Q: How does a binder grip a surface that mixes long, positively charged side chains with small hydrophobic patches and glycine-rich loop backbone? That is the problem at this site on an Rrf2 family transcriptional regulator from Neisseriales.

The target sequence: MRLNVFTDYCLRTLIYVAVQEGGIVTRSEIAHAYGISDNHLMKVVNFLSRHGFLETLRGKGGGMRLAVPAEQIMVGRLVRLSEADSPMVECFDPTHSMCSIDGICRLRGVLSEAMAAFYSVLDRYCLAQLVLNPVELNAVFHVALPERHRPS

The starting binder, an 89-residue minibinder: GRRGRKMRRAIERIIELLLEYLEENHSEELEEDVQRLIDFAENLDDDGDDEDDLDEFFNLMWDVFMAMDDEGDEYLDRIMDIFEEIMDQ

Folding the sequences together gives this model.
């Protein structure tokens, strides 16, 4: 199983914003820290704002901050929302008649159990727990992705 | 330039979609955002290879997208697609 790139961008965006501890974050800060393109960033911020994770601020720079405390942002909830279009979810649709074949129903049961275990782990963590060391995280952000260092 | 004219035409498509959206979903805030977008499109330099134009366009659309009521809205999806085409150029 692999998280989609959109989920990765959502998590990285929220971590960056949380590390700023209520400070207003601009789009250029996030683009600089993670190398996220402007079109991906617009989609990510729109999604996070729509689901109540971010509050956007009007005007130059595309300002944003957490809409709720980082302790209230559960990782499992975020990942379920951002992965909602996963093909594996369609395999678990009870209206599909795949259970009429040999081991396919048993395989679906095993995969369902694995998915439940995956989310049970994520449900134990909030965003605040991911950013317990903001000084070290900010140091990494300020070093990330120098433009001139990239070959071709 | 050719790029500036393509950008202007794409923005005009966005404006048309936003005006249709406003017929069903009136919002003074969004109307002001649309007017700013109209003004931007009218003042685009035909030398349109300017990174500043893309930055200003991003900032204008930031306010537009945040003002729209977007739960499964097909207007939002269509407008976002045009935005992506402009920003990827």
């Amino acid at each position: 199983m692999r998280l989609n790139v959109f989920t990765d961008y959502c998590l990285r965006t929220l971590i960056y914003v949380a590390v700023q501890e209520g400070g207003i974050v601009t789009r250029s800060e996030i683009a600089h820290a993670y190398g996220i393109s402007d079109n991906h960033l617009m989609k990510v911020v729109n999604f996070l704002s729509r689901h109540g994770f971010l509050e956007t601020l009007r005007g130059k720079g595309g300002g944003m901050r957490l809409a709720v405390p980082a302790e209230q942002i559960m990782v499992g909830r975020l990942v379920r929302l951002s992965e909602a279009d996963s093909p594996m979810v369609e395999c678990f649709d009870p209206t599909h008649s795949m259970c009429s074949i040999d081991g396919i129903c048993r395989l679906r049961g095993v995969l369902s159990e694995a998915m439940a275990a995956f989310y049970s782990v994520l449900d134990r963590y909030c965003l605040a727990q991911l950013v317990l060391n903001p000084v070290e995280l900010n140091a990494v952000f300020h070093v990330a992705l120098p433009e001139r260092h990239r070959p071709s | 330039g050719r790029r500036g004219r393509k950008m202007r035409r794409a923005i005009e498509r966005i404006i048309e979609l936003l005006l249709e959206y406003l017929e069903e979903n009136h919002s003074e805030e969004l109307e002001e955002d649309v007017q700013r977008l109209i003004d931007f499109a009218e003042n685009l330099d035909d030398d349109g290879d300017d990174e500043d134009d893309l930055d200003e366009f991003f900032n204008l659309m930031w306010d537009v997208f945040m003002a729209m009521d977007d739960e499964g809205d097909e207007y939002l999806d269509r407008i976002m697609d045009i935005f992506e085409e402009i920003m990827d150029q």

A: The starting design lays its third helix across the site, with W62 and M66 against a patch formed by target M42, V45 and T56. Acidic binder residues pair with target R27, K43, R50 and R58. All structures and effects on binding here are computed predictions, not measurements. Each step alters the parent sequence, meaning the best binder so far.

Q: Does F to W at position 58 make the binder less effective?

A: No, it is predicted to be about equally effective. In the third helix, the larger ring keeps phenylalanine's contacts with target R27, D38 and M42 and also reaches G62. The extra reach brings no clear benefit, so F58 stays.

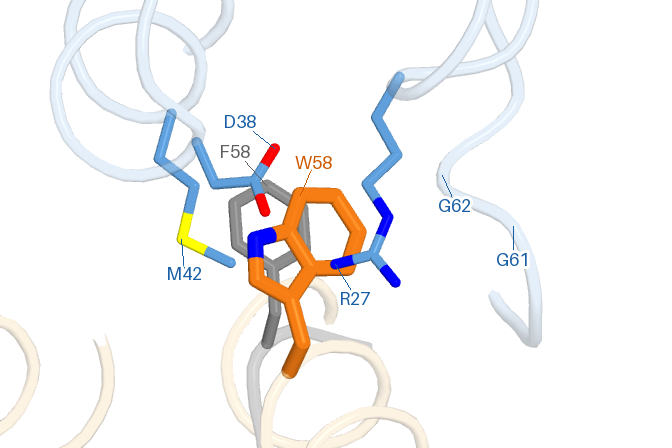
F to W at position 58 near target R27, D38 and M42, with the old side chain gray, the new one orange and target residues blue. The close-ups each come from a single predicted structure, whose polar contacts are dashed; the text goes by what most predictions agree on, which may be fewer bonds.

Q: Is N to M at position 59 worth pursuing?

A: Not for binding, which is predicted to be about unchanged. Asparagine hydrogen-bonds to the backbone of target G61, whereas methionine rests against T56 and G63 in a shifted pose. Binder E51 gains a salt bridge to target R27 while binder E29 loses its bridge to R58, so the changes may cancel.

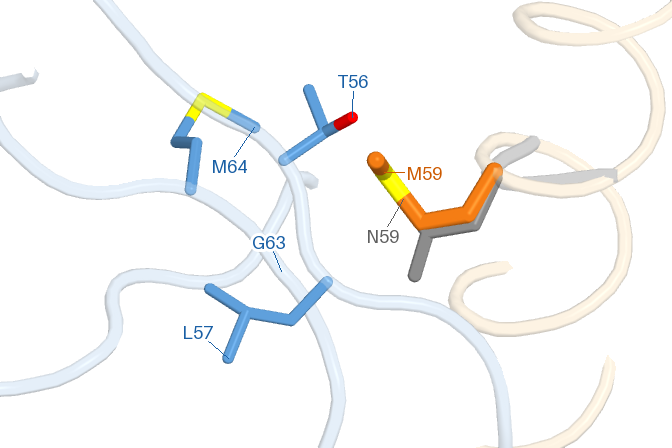
N to M at position 59 near target T56 and G63, with the old binder overlaid on the new pose.

Q: Would E to N at position 29, with F to V at position 83, make a stronger or weaker candidate?

A: Neither, by prediction. In the second helix, N29 still touches target R58 but lacks the charge for a salt bridge. In the fourth, V83 loses contact with target M42 and only grazes N39. Binder M66 picks up M42 and V45, perhaps compensating. The parent sequence stands.

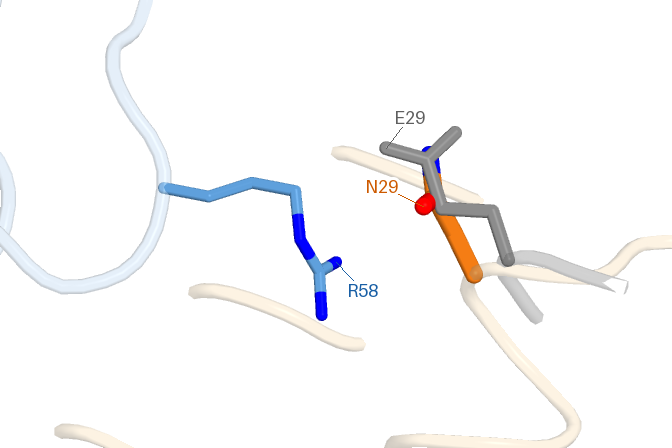
E to N at position 29, beside target R58.

Q: Is the effect of F to Y at position 83 on affinity positive, negative or null?

A: Negative, in the prediction. Either ring lies against target M42, but binder D88 loses its hydrogen bond to target N39. The added hydroxyl may be awkward to accommodate here.

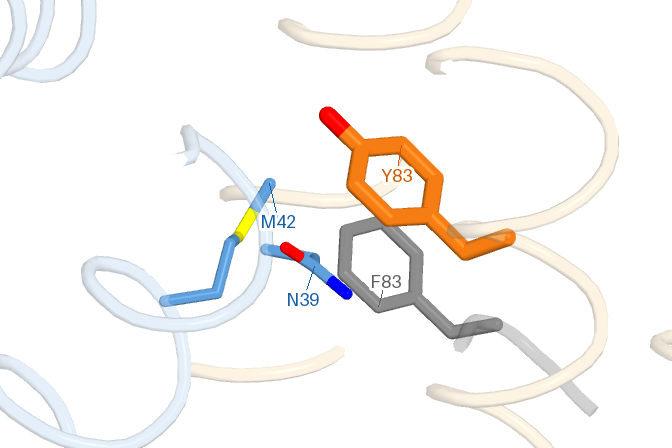
F to Y at position 83, beside target N39 and M42.

Q: Do D to E at position 55 and N to D at position 59 together weaken the binder?

A: No, they are predicted to strengthen it, and both enter the parent sequence. E55 keeps the salt bridge to target R27. D59 retains the hydrogen bond to the G61 backbone, adds its own bridge to R27 and touches K60. More negative charge plausibly suits this basic corner, though neither substitution can be credited alone.

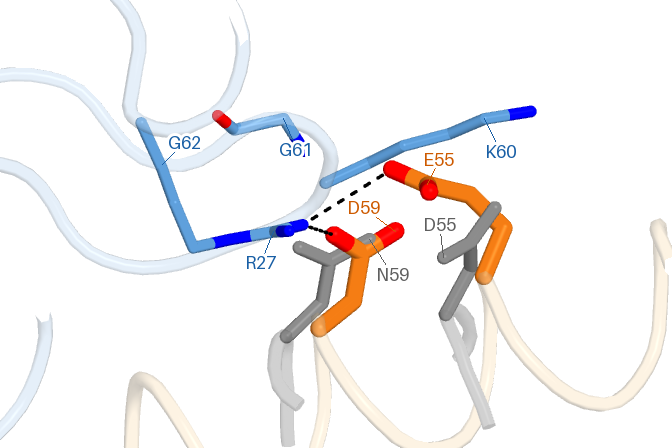
D to E at position 55 and N to D at position 59, near target R27, K60 and G61.

Q: Is M to E at position 87 worth pursuing?

A: Yes, it is predicted to bind better and is carried forward. In this parent sequence, the methionine near the end of the fourth helix has no stable partner. Glutamate meets target S37 and D38 and accepts a hydrogen bond from the D38 backbone, which apparently outweighs placing two negative charges close together.

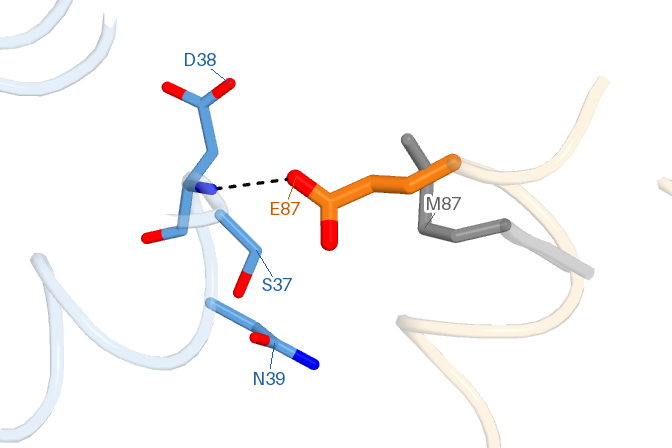
M to E at position 87, beside target S37, D38 and N39.

Q: Would M to V at position 66 give a stronger or weaker candidate?

A: Much weaker, the prediction suggests. Methionine stretches across target M42, V45, N46 and T56, while valine touches only R58. Binder F58, M61 and F65 lose contacts too. A short, branched side chain probably cannot fill this central patch.

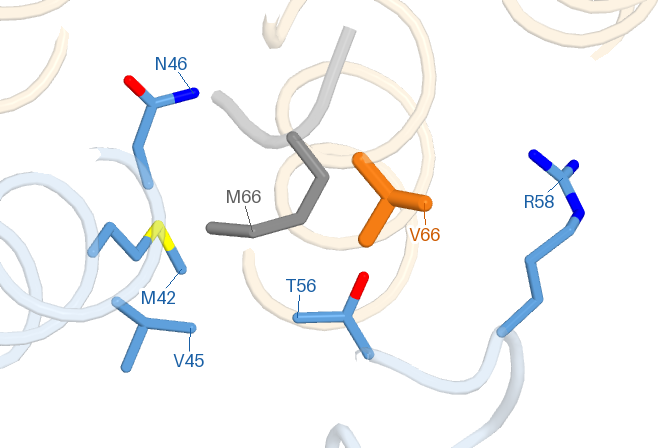
M to V at position 66, with target M42, V45, N46, T56 and R58.

Q: What is the effect on affinity of F to I at position 58?

A: It is predicted to be negative. Isoleucine still meets target R27 and D38, but binder W62 loses touch with target T56. A flat ring may fit against the arginine and support the neighbouring packing better than a branched chain does.

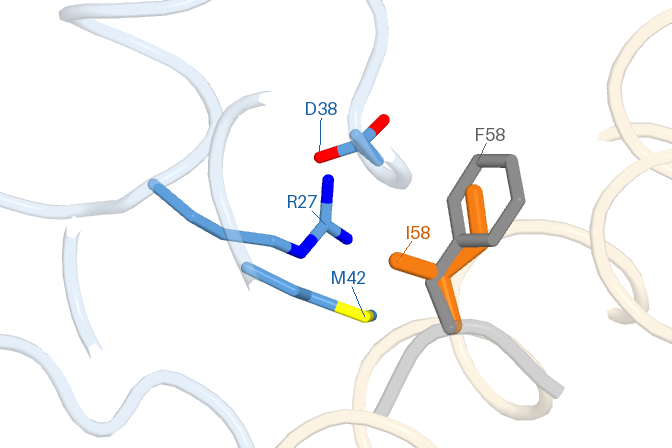
F to I at position 58, beside target R27, D38 and M42.

Q: Do E to R at position 29 and E to D at position 84 make the binder less effective?

A: No, the pair is computed to be about as effective, and is not kept. R29 replaces a salt bridge to target R58 with a nearby like charge. D84 hydrogen-bonds to target N39, which glutamate only brushes. The new bond might offset the loss, or the bridge may matter little.

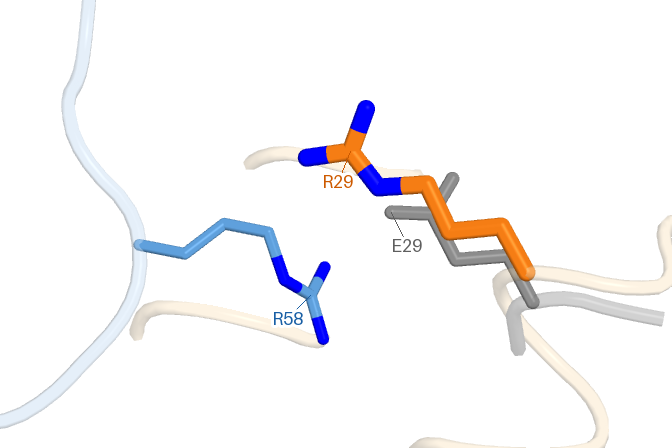
E to R at position 29, beside target R58.

Q: Is W to E at position 62, with F to W at position 65, worth pursuing?

A: No, predicted binding is far worse, and no reliable pose emerges. In the parent sequence, W62 contacts target R27, M42, V45, T56, G62 and M64 and hydrogen-bonds to the L57 backbone, while F65 lies on M42 and K43. Putting a charge into that hydrophobic patch is a plausible cause, but the bulkier ring at 65 could contribute.

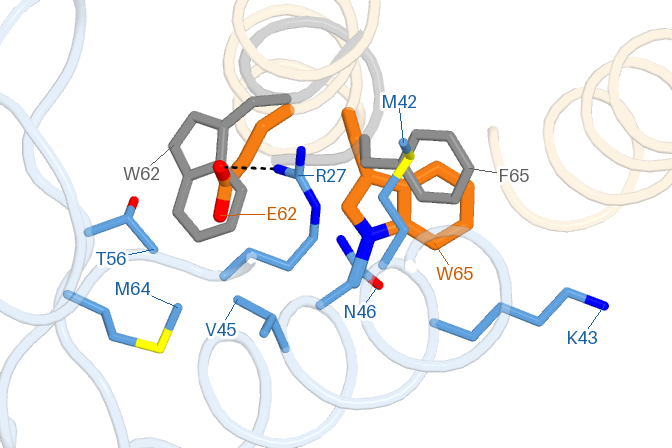
W to E at position 62 and F to W at position 65, near target M42, K43, V45 and T56.

Q: Would M to Q at position 66 be a stronger or weaker candidate?

A: Weaker, as modelled. Glutamine is about as long as methionine, reaches target V45, N46 and T56, and hydrogen-bonds to the backbone of M42 and N46. Even so, a polar amide seems a poor replacement for a hydrophobic tip. Taken with valine, this suggests the position needs both length and nonpolar character.

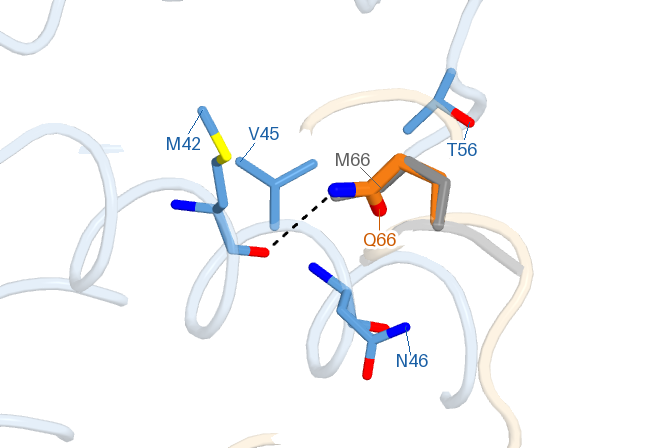
M to Q at position 66, with target M42, V45, N46 and T56.

Q: Is F to V at position 58 positive, negative or null for affinity?

A: Strongly negative, by prediction. Valine still touches target R27 and D38, but binder M61 loses target M42, and binder W62 loses its hydrogen bond to the L57 backbone. Smaller than isoleucine, valine may support the surrounding interface even less.

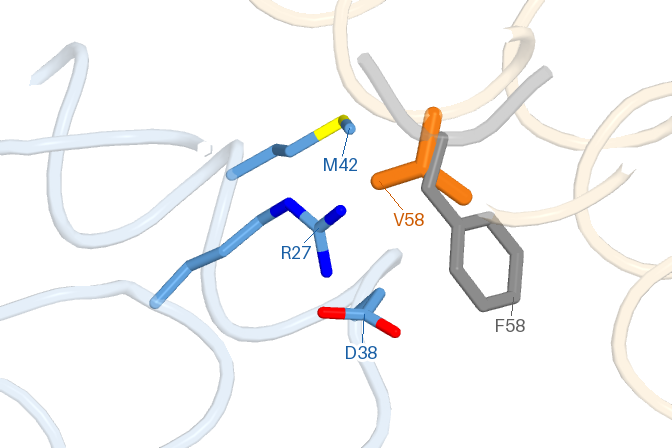
F to V at position 58, beside target R27, D38 and M42.

Q: In the present parent sequence, does F to Y at position 83 make the binder less effective?

A: Yes, it is again predicted to be less effective. Phenylalanine now touches target N39 and M42, and tyrosine keeps only N39. Since valine is tolerated in the earlier paired substitution, the trouble may be the added hydroxyl more than the lost M42 contact.

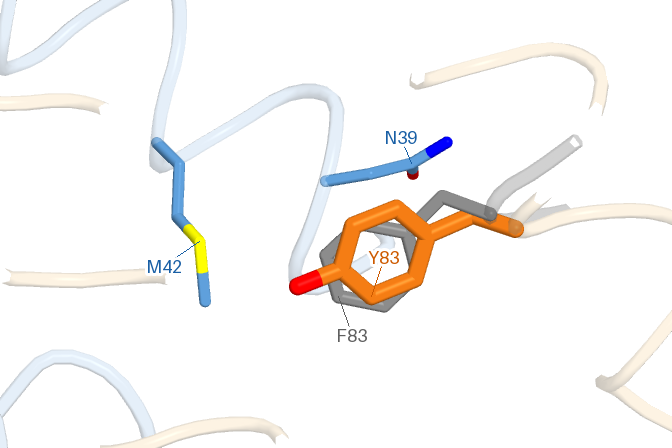
F to Y at position 83 in this parent sequence, with target N39 and M42.

Q: Is D to K at position 73 worth pursuing?

A: No, it is expected to bind far worse. This fourth-helix aspartate forms a salt bridge with target R50, whereas lysine lies against N46 instead. Binder W62 also loses its contacts with target T56 and L57. Reversing the charge beside a basic surface probably unsettles the wider interface.

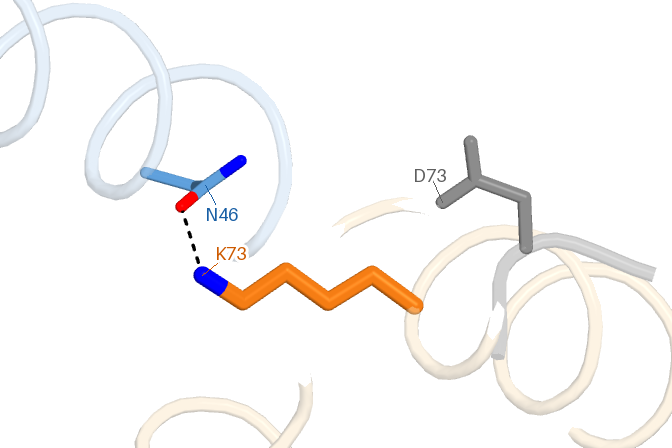
D to K at position 73 near target N46, with the old binder overlaid on the new pose.

Q: Would D to E at position 77 make a stronger or weaker candidate?

A: Stronger, the prediction says, so E77 joins the parent sequence. The local contacts do not explain it: aspartate forms a salt bridge with target K43, which glutamate hardly reaches. Further along the fourth helix, binder E87 gains hydrogen bonds to the backbone and side chain of target N39, so the benefit may be indirect.

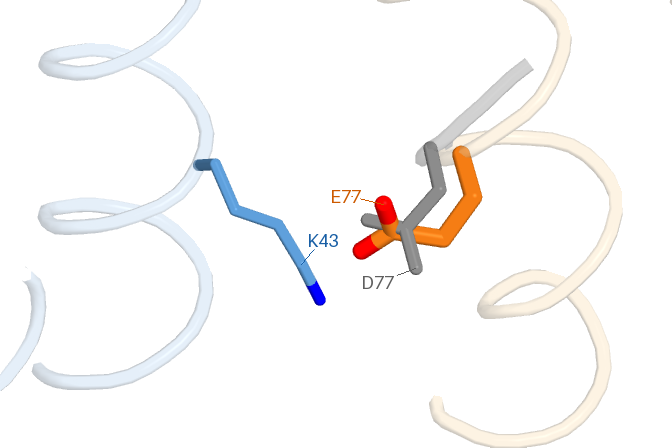
D to E at position 77, beside target K43.

Q: How do F to W at position 58 and D to P at position 70 together affect affinity?

A: The predicted effect is strongly negative. W58 adds target N39 and M42 to phenylalanine's contacts with R27 and D38. P70 settles against target R50, which aspartate only skims, and its backbone hydrogen-bonds there. However, binder M61 loses target M42, and binder F65 loses K43 and N46. Either the ring's bulk or proline's rigidity could be responsible.

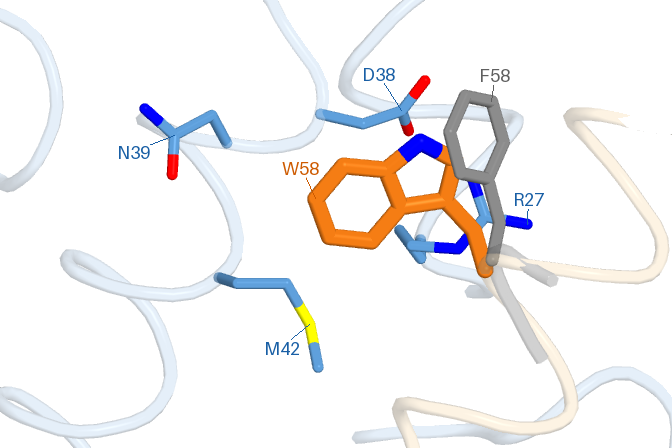
F to W at position 58 in the paired variant, with target R27, D38, N39 and M42.

Q: Does F to W at position 58 alone make this parent sequence less effective?

A: Yes, predicted binding is far weaker, so proline is not needed for a large loss. Tryptophan again reaches target N39 and M42, while binder M61 loses M42, F65 loses K43, and D59 loses its hydrogen bond to G61. The starting design tolerates this same substitution, suggesting that the revised interface has less room for the larger ring.

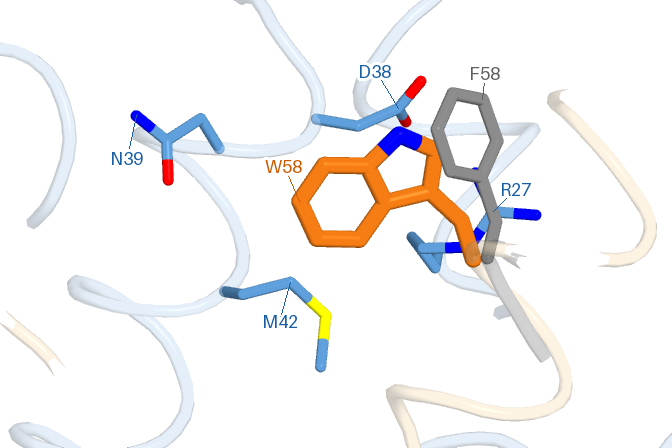
F to W at position 58 alone, with target R27, D38, N39 and M42.

Q: Which design comes out best overall?

A: The one carrying D to E at position 55, N to D at 59, D to E at 77 and M to E at 87. It is predicted to bind far better than the start, with a confidently modelled interface.

Its sequence: GRRGRKMRRAIERIIELLLEYLEENHSEELEEDVQRLIDFAENLDDDGDDEDDLEEFFDLMWDVFMAMDDEGDEYLERIMDIFEEIEDQ

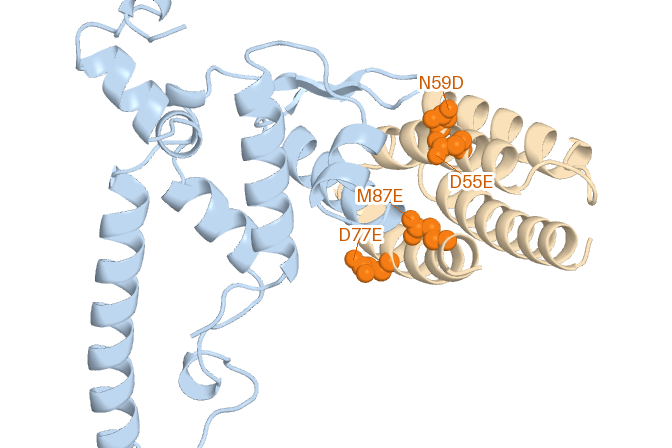
The final complex, with the target pale blue, the binder pale orange and side chains that differ from the start as orange spheres.

Q: What does this target want from a binder?

A: The predictions favor a hydrophobic centre over target M42, V45 and T56, built from binder W62, F65 and a long, nonpolar M66, though W62 and F65 are only changed together. At binder position 58 they favor phenylalanine against target R27 and D38.

Around that centre they favor acidic side chains: binder E55 and D59 facing target R27, D73 facing K43 and R50, and E87 hydrogen-bonding at D38 and N39. Glutamate is preferred to aspartate at 77, perhaps indirectly, while the charge at 29 seems less important.

They argue against short or polar side chains at 66, branched ones at 58, tryptophan at 58 in the improved interface, tyrosine at 83, lysine at 73, and glutamate at 62 combined with tryptophan at 65.